Recognition of a bS18 acetyltransferase by a helical minibinder

A surface that mixes exposed hydrocarbon with clustered carboxylates sets a binder two tasks: to cover the nonpolar groups, and to leave the charged ones in touch with water or a polar partner. The [ribosomal protein bS18]-alanine N-acetyltransferase from Pseudomonadota posed this problem, with methionine, valine and leucine side chains lying beside acidic residues on its strands and adjoining loops.

Target sequence: MIAFRPASAPDLAKLAALEAAATPHGWSEPQFRGSLEAGHAFLLLEIDGEVCGHAVSMTVLDEAELLTIVIAPDRQGQGLGQTLLGELLQQLRRQGCSRLFLEVRESNRPARALYAKSGFVETGLRKHYYPTASGREHAVLMELEL

Starting sequence of the 91-residue binder: SKEELEKFREVLRLIKRLVEKYFSLLKESDDDDDEEENEETVKYVEDTLEELEEKFDEIEKNPNEKAIEAFQKVAKQFYRAVWRLIRELYQ

Predicted complex (target, then binder):
């Protein structure tokens, strides 16, 4: 049974663990705590009461930015990323947001494919924004009209 | 309206917290290689926050549609810029 809920402080260690398991560039617990304290919106995806994914966003006026989105590695490949992003979009539309922005590593092809499938369009490039083991890579800027 | 003004005050509060987060992360950074670039970026952030505060004060003193639109435009552009700077420091 898939369910969605906001996060609170007891959740943050689990979110950091999911990030670490899913990506070498994942957020730490202090980074999640900073976002929670800043009032950023957390959307948790649960399956049978277990947190299996999350998205964090911030909203300013009629616009929002997707800050991070992760699905647990053992749950990937099942359409849950699309499911979680779809719920986020629905909530943002209900709040009256008109545009959603994000930035993504050029090399992160699975995420870029998910975003393109959801209607995001590429709007720009930030050269050499993200570090890599051997140098830097570009950030792809994307946005969605809600 | 009083509700609309309170919404703008909350936006300013959110942006101030974001700026504080940026400076806190920057203070923890040990990157001396780009001192000139950091100085320009810090000035941009400081000047733009001051500009945003001034625009809010103008709305509070003399609400009008053009002042509100100017505040909203700067606020939307600025929060994205500051978050971009934070994300860079997370890397």
């Amino acid at each position: 049974m898939i369910a969605f809920r906001p996060a609170s402080a007891p959740d943050l260690a689990k979110l950091a663990a999911l990030e670490a398991a899913a990506t070498p560039h994942g957020w730490s617990e202090p980074q999640f705590r900073g976002s929670l304290e800043a009032g950023h919106a957390f959307l948790l995806l649960e399956i049978d009461g277990e947190v299996c994914g999350h998205a964090v966003s911030m909203t300013v006026l009629d616009e929002a930015e997707l800050l991070t989105i992760v699905i647990a590695p053992d749950r990937q490949g099942q359409g849950l990323g699309q499911t979680l992003l779809g719920e986020l979009l629905q909530q943002l539309r209900r709040q009256g947001c008109s545009r959603l922005f994000l930035e993504v590593r050029e090399s992160n092809r699975p995420a870029r494919a998910l975003y393109a499938k959801s209607g995001f369009v590429e709007t720009g490039l930030r050269k050499h924004y993200y570090p890599t083991a051997s140098g830097r890579e570009h950030a792809v800027l994307m946005e969605l009209e809600l | 309206s009083k509700e609309e003004l309170e919404k703008f005050r909350e936006v300013l509060r959110l942006i101030k917290r974001l700026v504080e987060k940026y400076f806190s992360l920057l203070k923890e950074s040990d990157d001396d290689d780009d001192e000139e670039e950091n100085e320009e970026t810090v000035k941009y952030v400081e000047d733009t926050l001051e500009e945003l505060e001034e625009k809010f004060d103008e709305i509070e003193k003399n609400p009008n549609e053009k002042a509100i639109e100017a505040f909203q435009k700067v606020a939307k552009q600025f929060y994205r810029a500051v978050w971009r700077l934070i994300r860079e420091l997370y890397q």

All structures and binding effects described here were predicted by computation, and none is an experimental observation.

The starting binder had three helices and engaged the target mainly through the third. Binder residues Gln72 and Lys76 joined Phe8 and Val11 of the first helix around the target's Leu61. Further along, the binder's Tyr79 and Trp83 covered target Met58 and its neighbours, while its Arg80, Arg84 and Arg87 paired with target glutamates. Each design was compared with the parent sequence, meaning the best one found up to that point.

Tyr90Leu, at the end of the third helix, gave a predicted gain. Leucine lay against target Gln31, as tyrosine had, but nearby the binder's Arg87 left its salt bridges with target Glu65 and Glu103 for contact with Trp27 and a backbone hydrogen bond to Gln31. Binder Lys7 also reached target Leu61. The smaller side chain may have let the binder settle differently, and this design became the parent sequence.

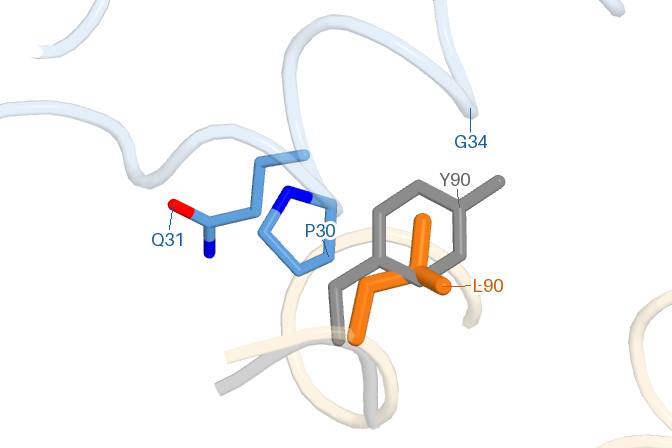
Tyr90Leu near target Pro30, Gln31 and Gly34, with the old binder laid onto the new pose, the old side chain gray, the new one orange and target residues blue. Throughout, dashed lines are the polar contacts of just the one model drawn; a bond that most other predictions lack is treated as absent in the text.

With Gln72Tyr/Arg80Leu/Leu90Ser, computed binding went down sharply. Tyr72 added hydrogen bonds to target Glu63 and the Val60 backbone, but neighbouring binder Lys76 lost its hold on target Val60, Leu61 and Asp62. Leu80 stayed against target Met58 while giving up the arginine's contact with Phe101 and salt bridge to Glu65, and Ser90 only grazed the target. Any of these losses could have outweighed the new hydrogen bonds.

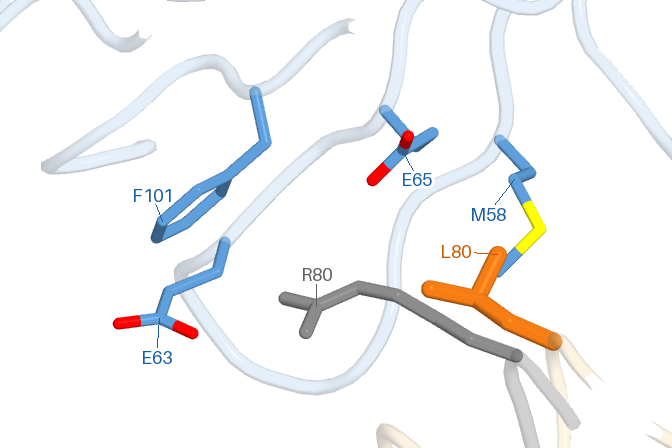
Arg80Leu beside target Met58, Glu63, Glu65 and Phe101.

Tyr79Arg, in the middle of the third helix, caused a large predicted loss. The tyrosine had rested on target Met58 and Val60 and hydrogen-bonded to His40, serving nonpolar and polar partners at once. The variant could not be placed reliably on the target, so its contacts were unknown. A flexible, charged side chain was probably a poor substitute for a ring over this hydrophobic patch.

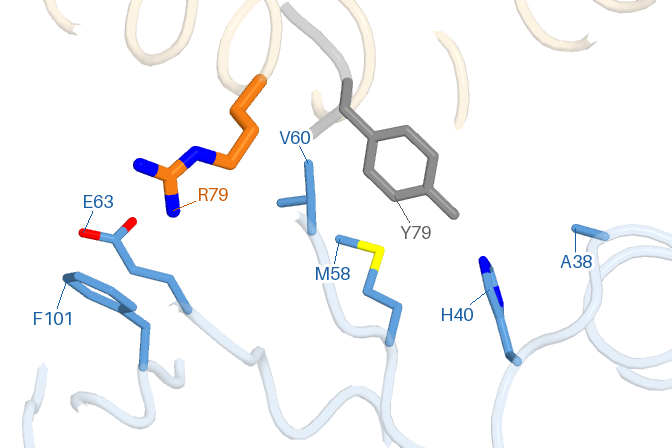
Tyr79Arg, laid onto the earlier design's pose, near target His40, Met58 and Val60.

Predicted binding was reduced by Leu18Phe in the first helix. Leucine had scarcely reached target Ala38, whereas phenylalanine made full contact. Binder Val11 gained target Val60, and binder Lys7 slipped away from target Leu61. The larger ring may have nudged the helix, at a cost that its own contact did not repay.

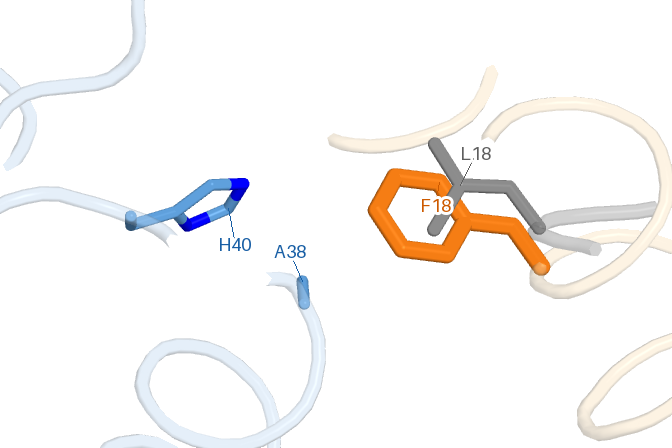
Leu18Phe next to target Ala38 and His40.

The modelled interface deteriorated greatly with Lys76Gln/Arg84Lys/Leu90Asn. Lys76 had formed salt bridges with target Asp62 and Glu63, and glutamine offered instead hydrogen bonds to Asp62 and the Val60 backbone. Lys84 kept the bridge to target Glu103 and added Glu65, but remained close to the like-charged Arg126. Asn90 largely withdrew from target Gln31. Removing a positive charge beside an acidic loop was a plausible cause, although the replacements were not tested separately.

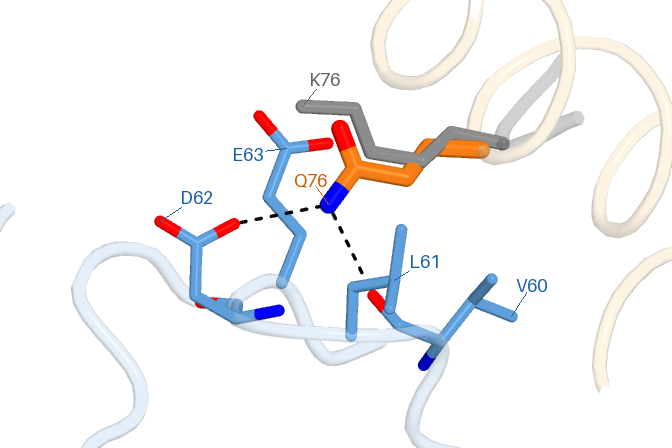
Lys76Gln among target Val60, Leu61, Asp62 and Glu63.

Gln72Arg left predicted binding essentially unchanged. Arginine preserved the glutamine's contact with target Leu61 and added a salt bridge to Asp62, while binder Lys7 lost touch with Leu61. An ion pair at the rim of an interface often yields little, because both partners are already well hydrated, and that may have applied here. The parent sequence was retained.

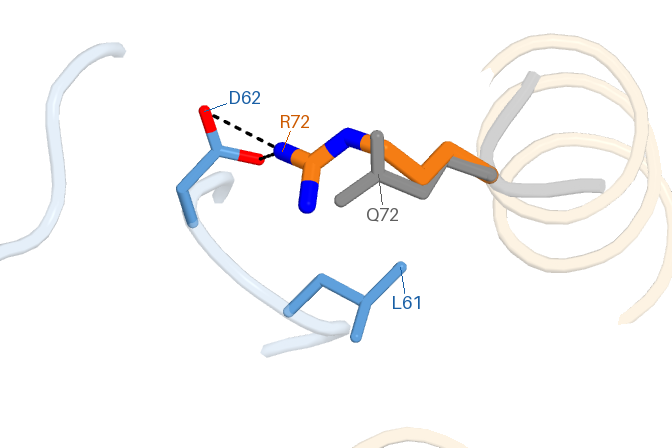
Gln72Arg with target Leu61 and Asp62.

For Lys76Tyr/Trp83Ser/Arg87Pro, the predicted loss was large, and no dependable bound arrangement emerged. The design removed the lysine that paired with target Asp62 and Glu63, the tryptophan that covered target Gly34, Ser35, His40, Met58 and Leu67, and the arginine that met target Trp27 and Gln31. Proline also tends to disrupt a helix. With so much altered together, the damage could not be assigned to one position.

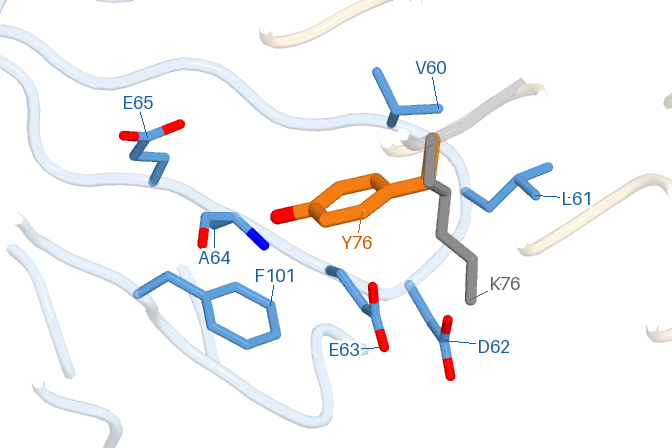
Lys76Tyr near target Val60, Leu61, Asp62 and Glu63.

Computed binding went up with Arg84His. The arginine had formed a salt bridge with target Glu103, but in doing so had brought its charge close to target Arg126. Histidine, shorter and mostly neutral, hydrogen-bonded to target Glu65 instead. Relief from repulsion, together with the new bond, apparently outweighed the lost ion pair. His84 joined Leu90 in the parent sequence.

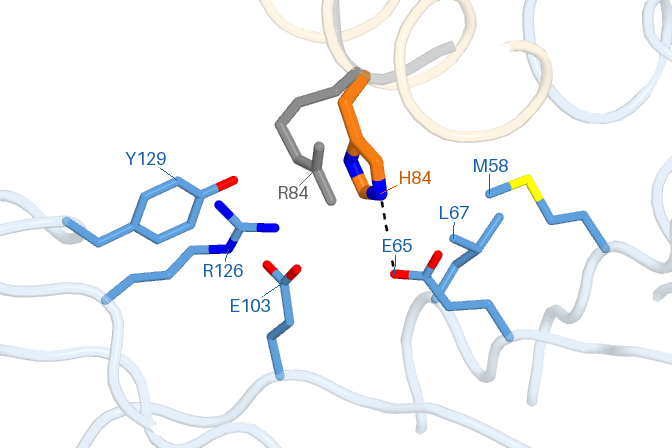
Arg84His among target Glu65, Glu103, Arg126 and Tyr129.

Lys7Tyr, in the first helix, strongly reduced predicted binding. Both side chains lay against target Leu61, and nothing else changed among the contacts, which therefore did not explain the result. Losing a positive charge near an acidic loop was one possible factor.

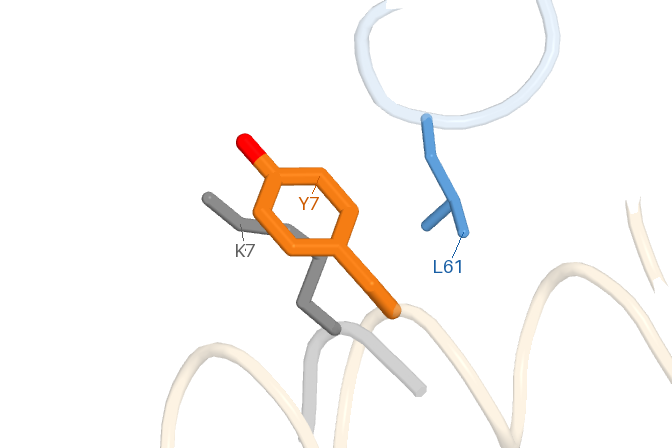
Lys7Tyr beside target Leu61.

Leu18Phe, now made in the parent sequence carrying His84, produced a large predicted loss. The ring again pressed against target Ala38, and this time binder Phe8 left target Leu61 and binder Tyr79 lost its hydrogen bond to target His40. In both backgrounds, added bulk at position 18 seemed to disturb more valuable interactions elsewhere.

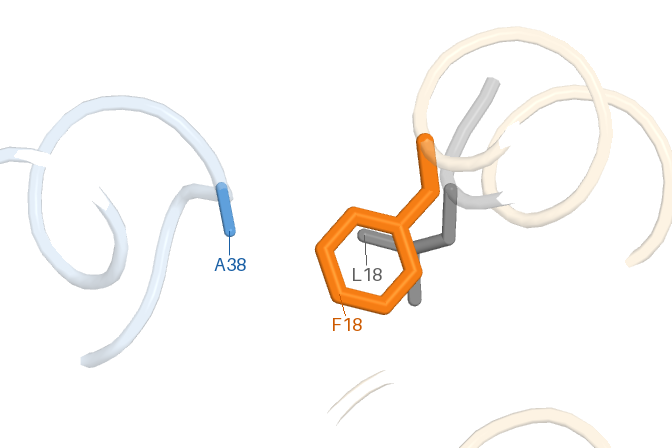
Leu18Phe beside target Ala38.

The modelled interface improved with Glu46Lys/Trp83Phe/Arg87Leu. Phe83 covered target Gly34, Ser35, His40, Met58 and Leu67 much as tryptophan had, relinquishing only Ala38. Leu87 kept the arginine's contacts with target Trp27 and Gln31, including the backbone hydrogen bond, which suggested that this position needed no charge. Binder Leu90 now also reached target Pro30. Position 46, in the second helix, made no lasting contact before or after, though its charge reversal might have suited an acidic site from a distance. No single replacement could be credited, and all three passed into the parent sequence.

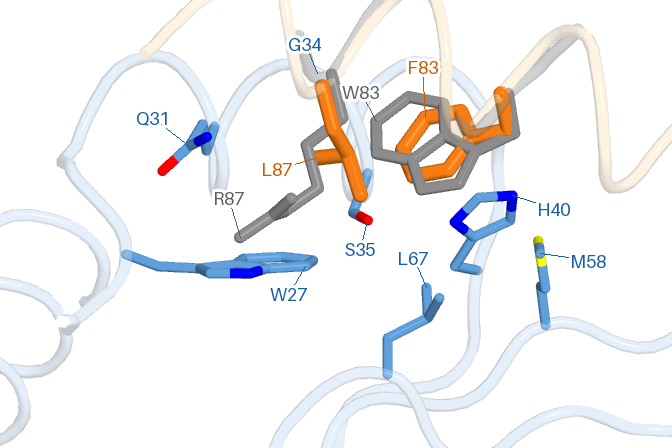
Trp83Phe and Arg87Leu with target Trp27, Gln31, His40, Met58 and Leu67.

Gln72Ser made no appreciable difference to computed binding and was not kept. Serine only brushed target Leu61, where glutamine had made fuller contact, and the salt bridge between binder Lys21 and target Glu37 disappeared. Neither interaction appeared to contribute much.

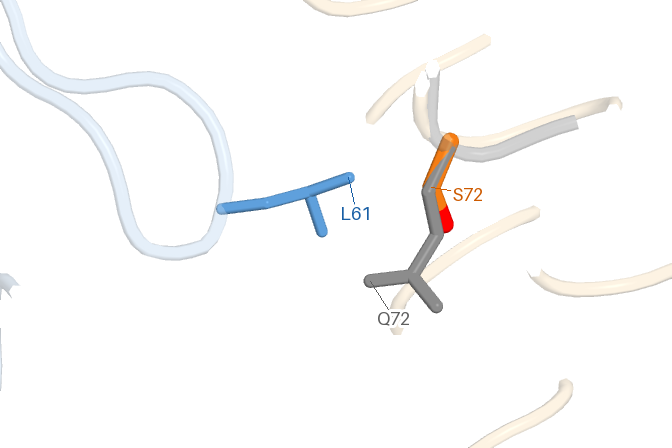
Gln72Ser next to target Leu61.

Leu90Arg led to a predicted loss. Arginine abandoned the leucine's place against target Pro30 and Gln31 and paired with Glu37, which in turn lost its bridge to binder Lys21. In effect one ion pair replaced another while a snug nonpolar contact was surrendered, a likely reason for the decline.

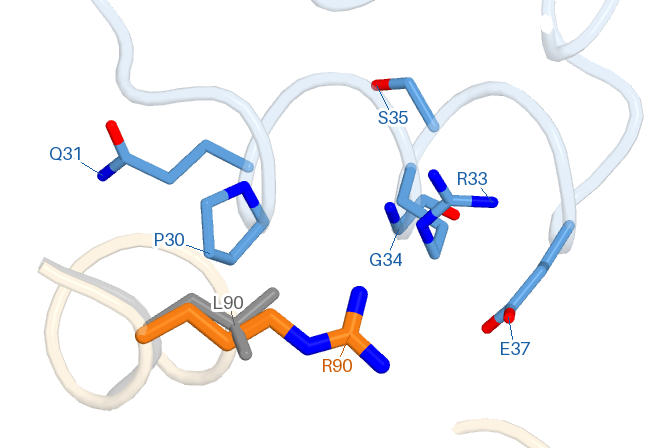
Leu90Arg near target Pro30, Gln31, Arg33 and Glu37.

With Pro63Ala, predicted binding stayed about level. Neither residue at this binder loop position made a persistent contact with the target, consistent with the lack of effect, and the parent sequence kept its proline.

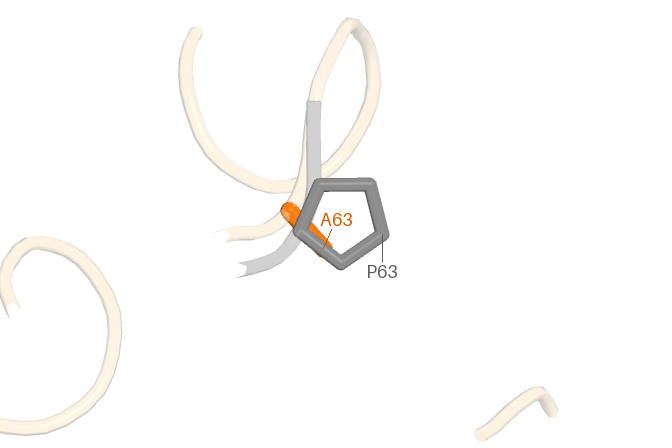
Pro63Ala, with no target residue close enough to be drawn.

Val11Ala/Lys21Arg/Leu90Tyr sent computed binding far down. Each new residue kept its predecessor's target partners: Leu61 for Ala11, Glu37 for Arg21, and Pro30 and Gln31 for Tyr90. However, binder Lys7 parted from target Leu61, and binder Phe83 from target Gly34. Alanine offered less nonpolar surface than valine, and tyrosine had already proved less favorable than leucine at position 90, so both may have contributed.

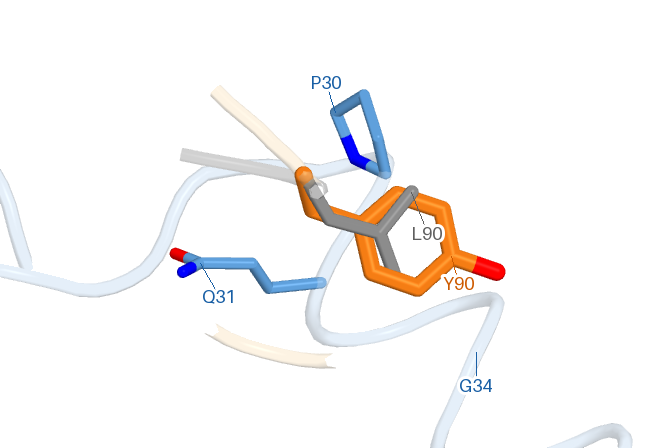
Leu90Tyr with target Pro30, Gln31 and Gly34.

A large predicted loss followed Leu87Tyr. Tyrosine retained the leucine's contacts with target Trp27 and Gln31 and even added a hydrogen bond to Trp27. Meanwhile binder Phe83 lost target Gly34, and binder Lys21 its bridge to target Glu37. Since the long but flexible arginine had been accommodated here earlier, the difficulty may have been the rigid breadth of the ring.

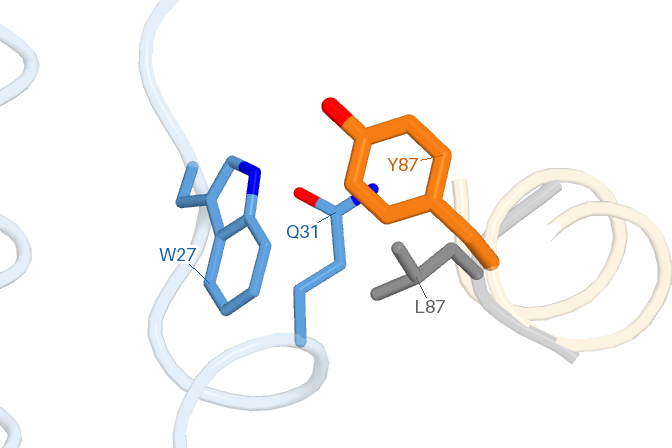
Leu87Tyr beside target Trp27 and Gln31.

Gln72Glu was roughly neutral for predicted binding and was not carried forward. Glutamate leaned on target Leu61 as glutamine had, and the bridge from binder Lys21 to target Glu37 again lapsed without evident cost. Position 72 had thus accepted positive, negative and small polar side chains alike.

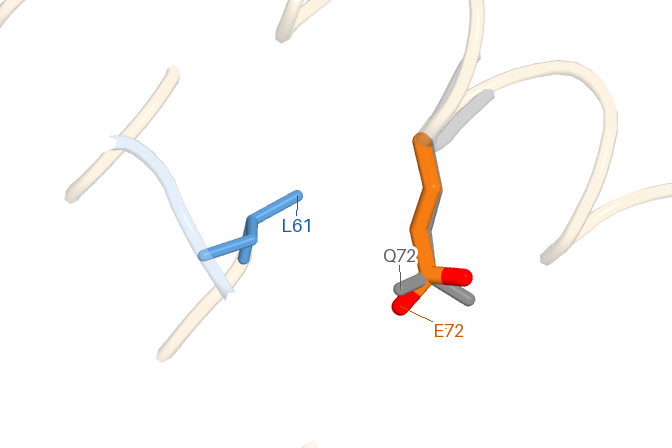
Gln72Glu next to target Leu61.

With Phe83Pro, the modelled interface deteriorated severely. Proline still touched target His40 and Met58 but left Gly34, Ser35 and Leu67 uncovered. The effects spread, as binder Lys7 lost target Leu61, Tyr79 its hydrogen bond to target His40, and Leu90 its contact with target Pro30. Both the missing ring and a distorted helix were likely causes, since proline lacks the amide hydrogen needed for helical hydrogen bonding.

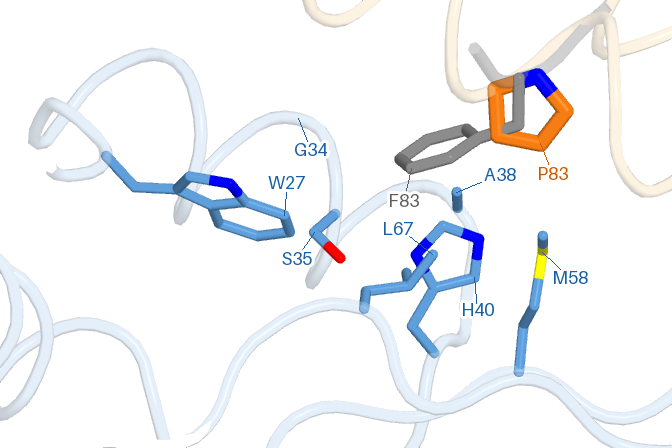
Phe83Pro among target Gly34, Ser35, His40, Met58 and Leu67.

Computed binding held about steady with Gln91Ser. The binder's terminal residue made only glancing contact with target Gln31 in either form, and the bridge from binder Lys21 to target Glu37 was lost. The parent sequence stayed as it was.

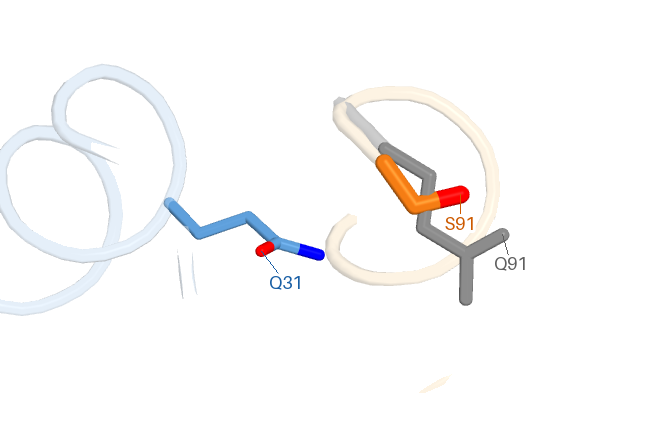
Gln91Ser near target Gln31.

The best design overall carried Glu46Lys/Trp83Phe/Arg84His/Arg87Leu/Tyr90Leu. Its predicted binding was greatly improved over that of the starting binder, and its interface was modelled with confidence.

Final sequence: SKEELEKFREVLRLIKRLVEKYFSLLKESDDDDDEEENEETVKYVKDTLEELEEKFDEIEKNPNEKAIEAFQKVAKQFYRAVFHLILELLQ

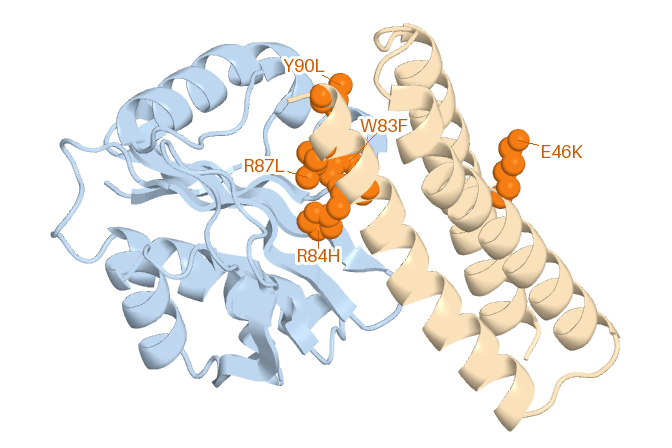
The whole final complex, with the target pale blue, the binder pale orange and the side chains that differ from the start as orange spheres.

For this target, the predictions favored a helix with an aromatic centre: binder Tyr79 over target Met58 and Val60, hydrogen-bonded to His40, and binder Phe83 between target Gly34, Ser35, His40, Met58 and Leu67. Toward the helix end they favored moderate aliphatic side chains, with binder Leu87 and Leu90 against target Trp27, Pro30 and Gln31. The target's Asp62, Glu63 and Glu65 were met by binder Lys76 and Arg80, which were replaced only in combination with other changes, while position 84, near target Arg126, did better with a mostly neutral hydrogen-bonding histidine than with arginine. Binder Lys7, Phe8 and Val11 completed the interface around target Leu61, and positions 63, 72 and 91 tolerated the single replacements tried.

The predictions argued against proline in the third helix, arginine at binder positions 79 or 90, and the aromatic residues tried at 7, 18, 87 and 90. An added salt bridge or hydrogen bond was no assurance of a predicted gain, particularly when it came at the expense of existing packing.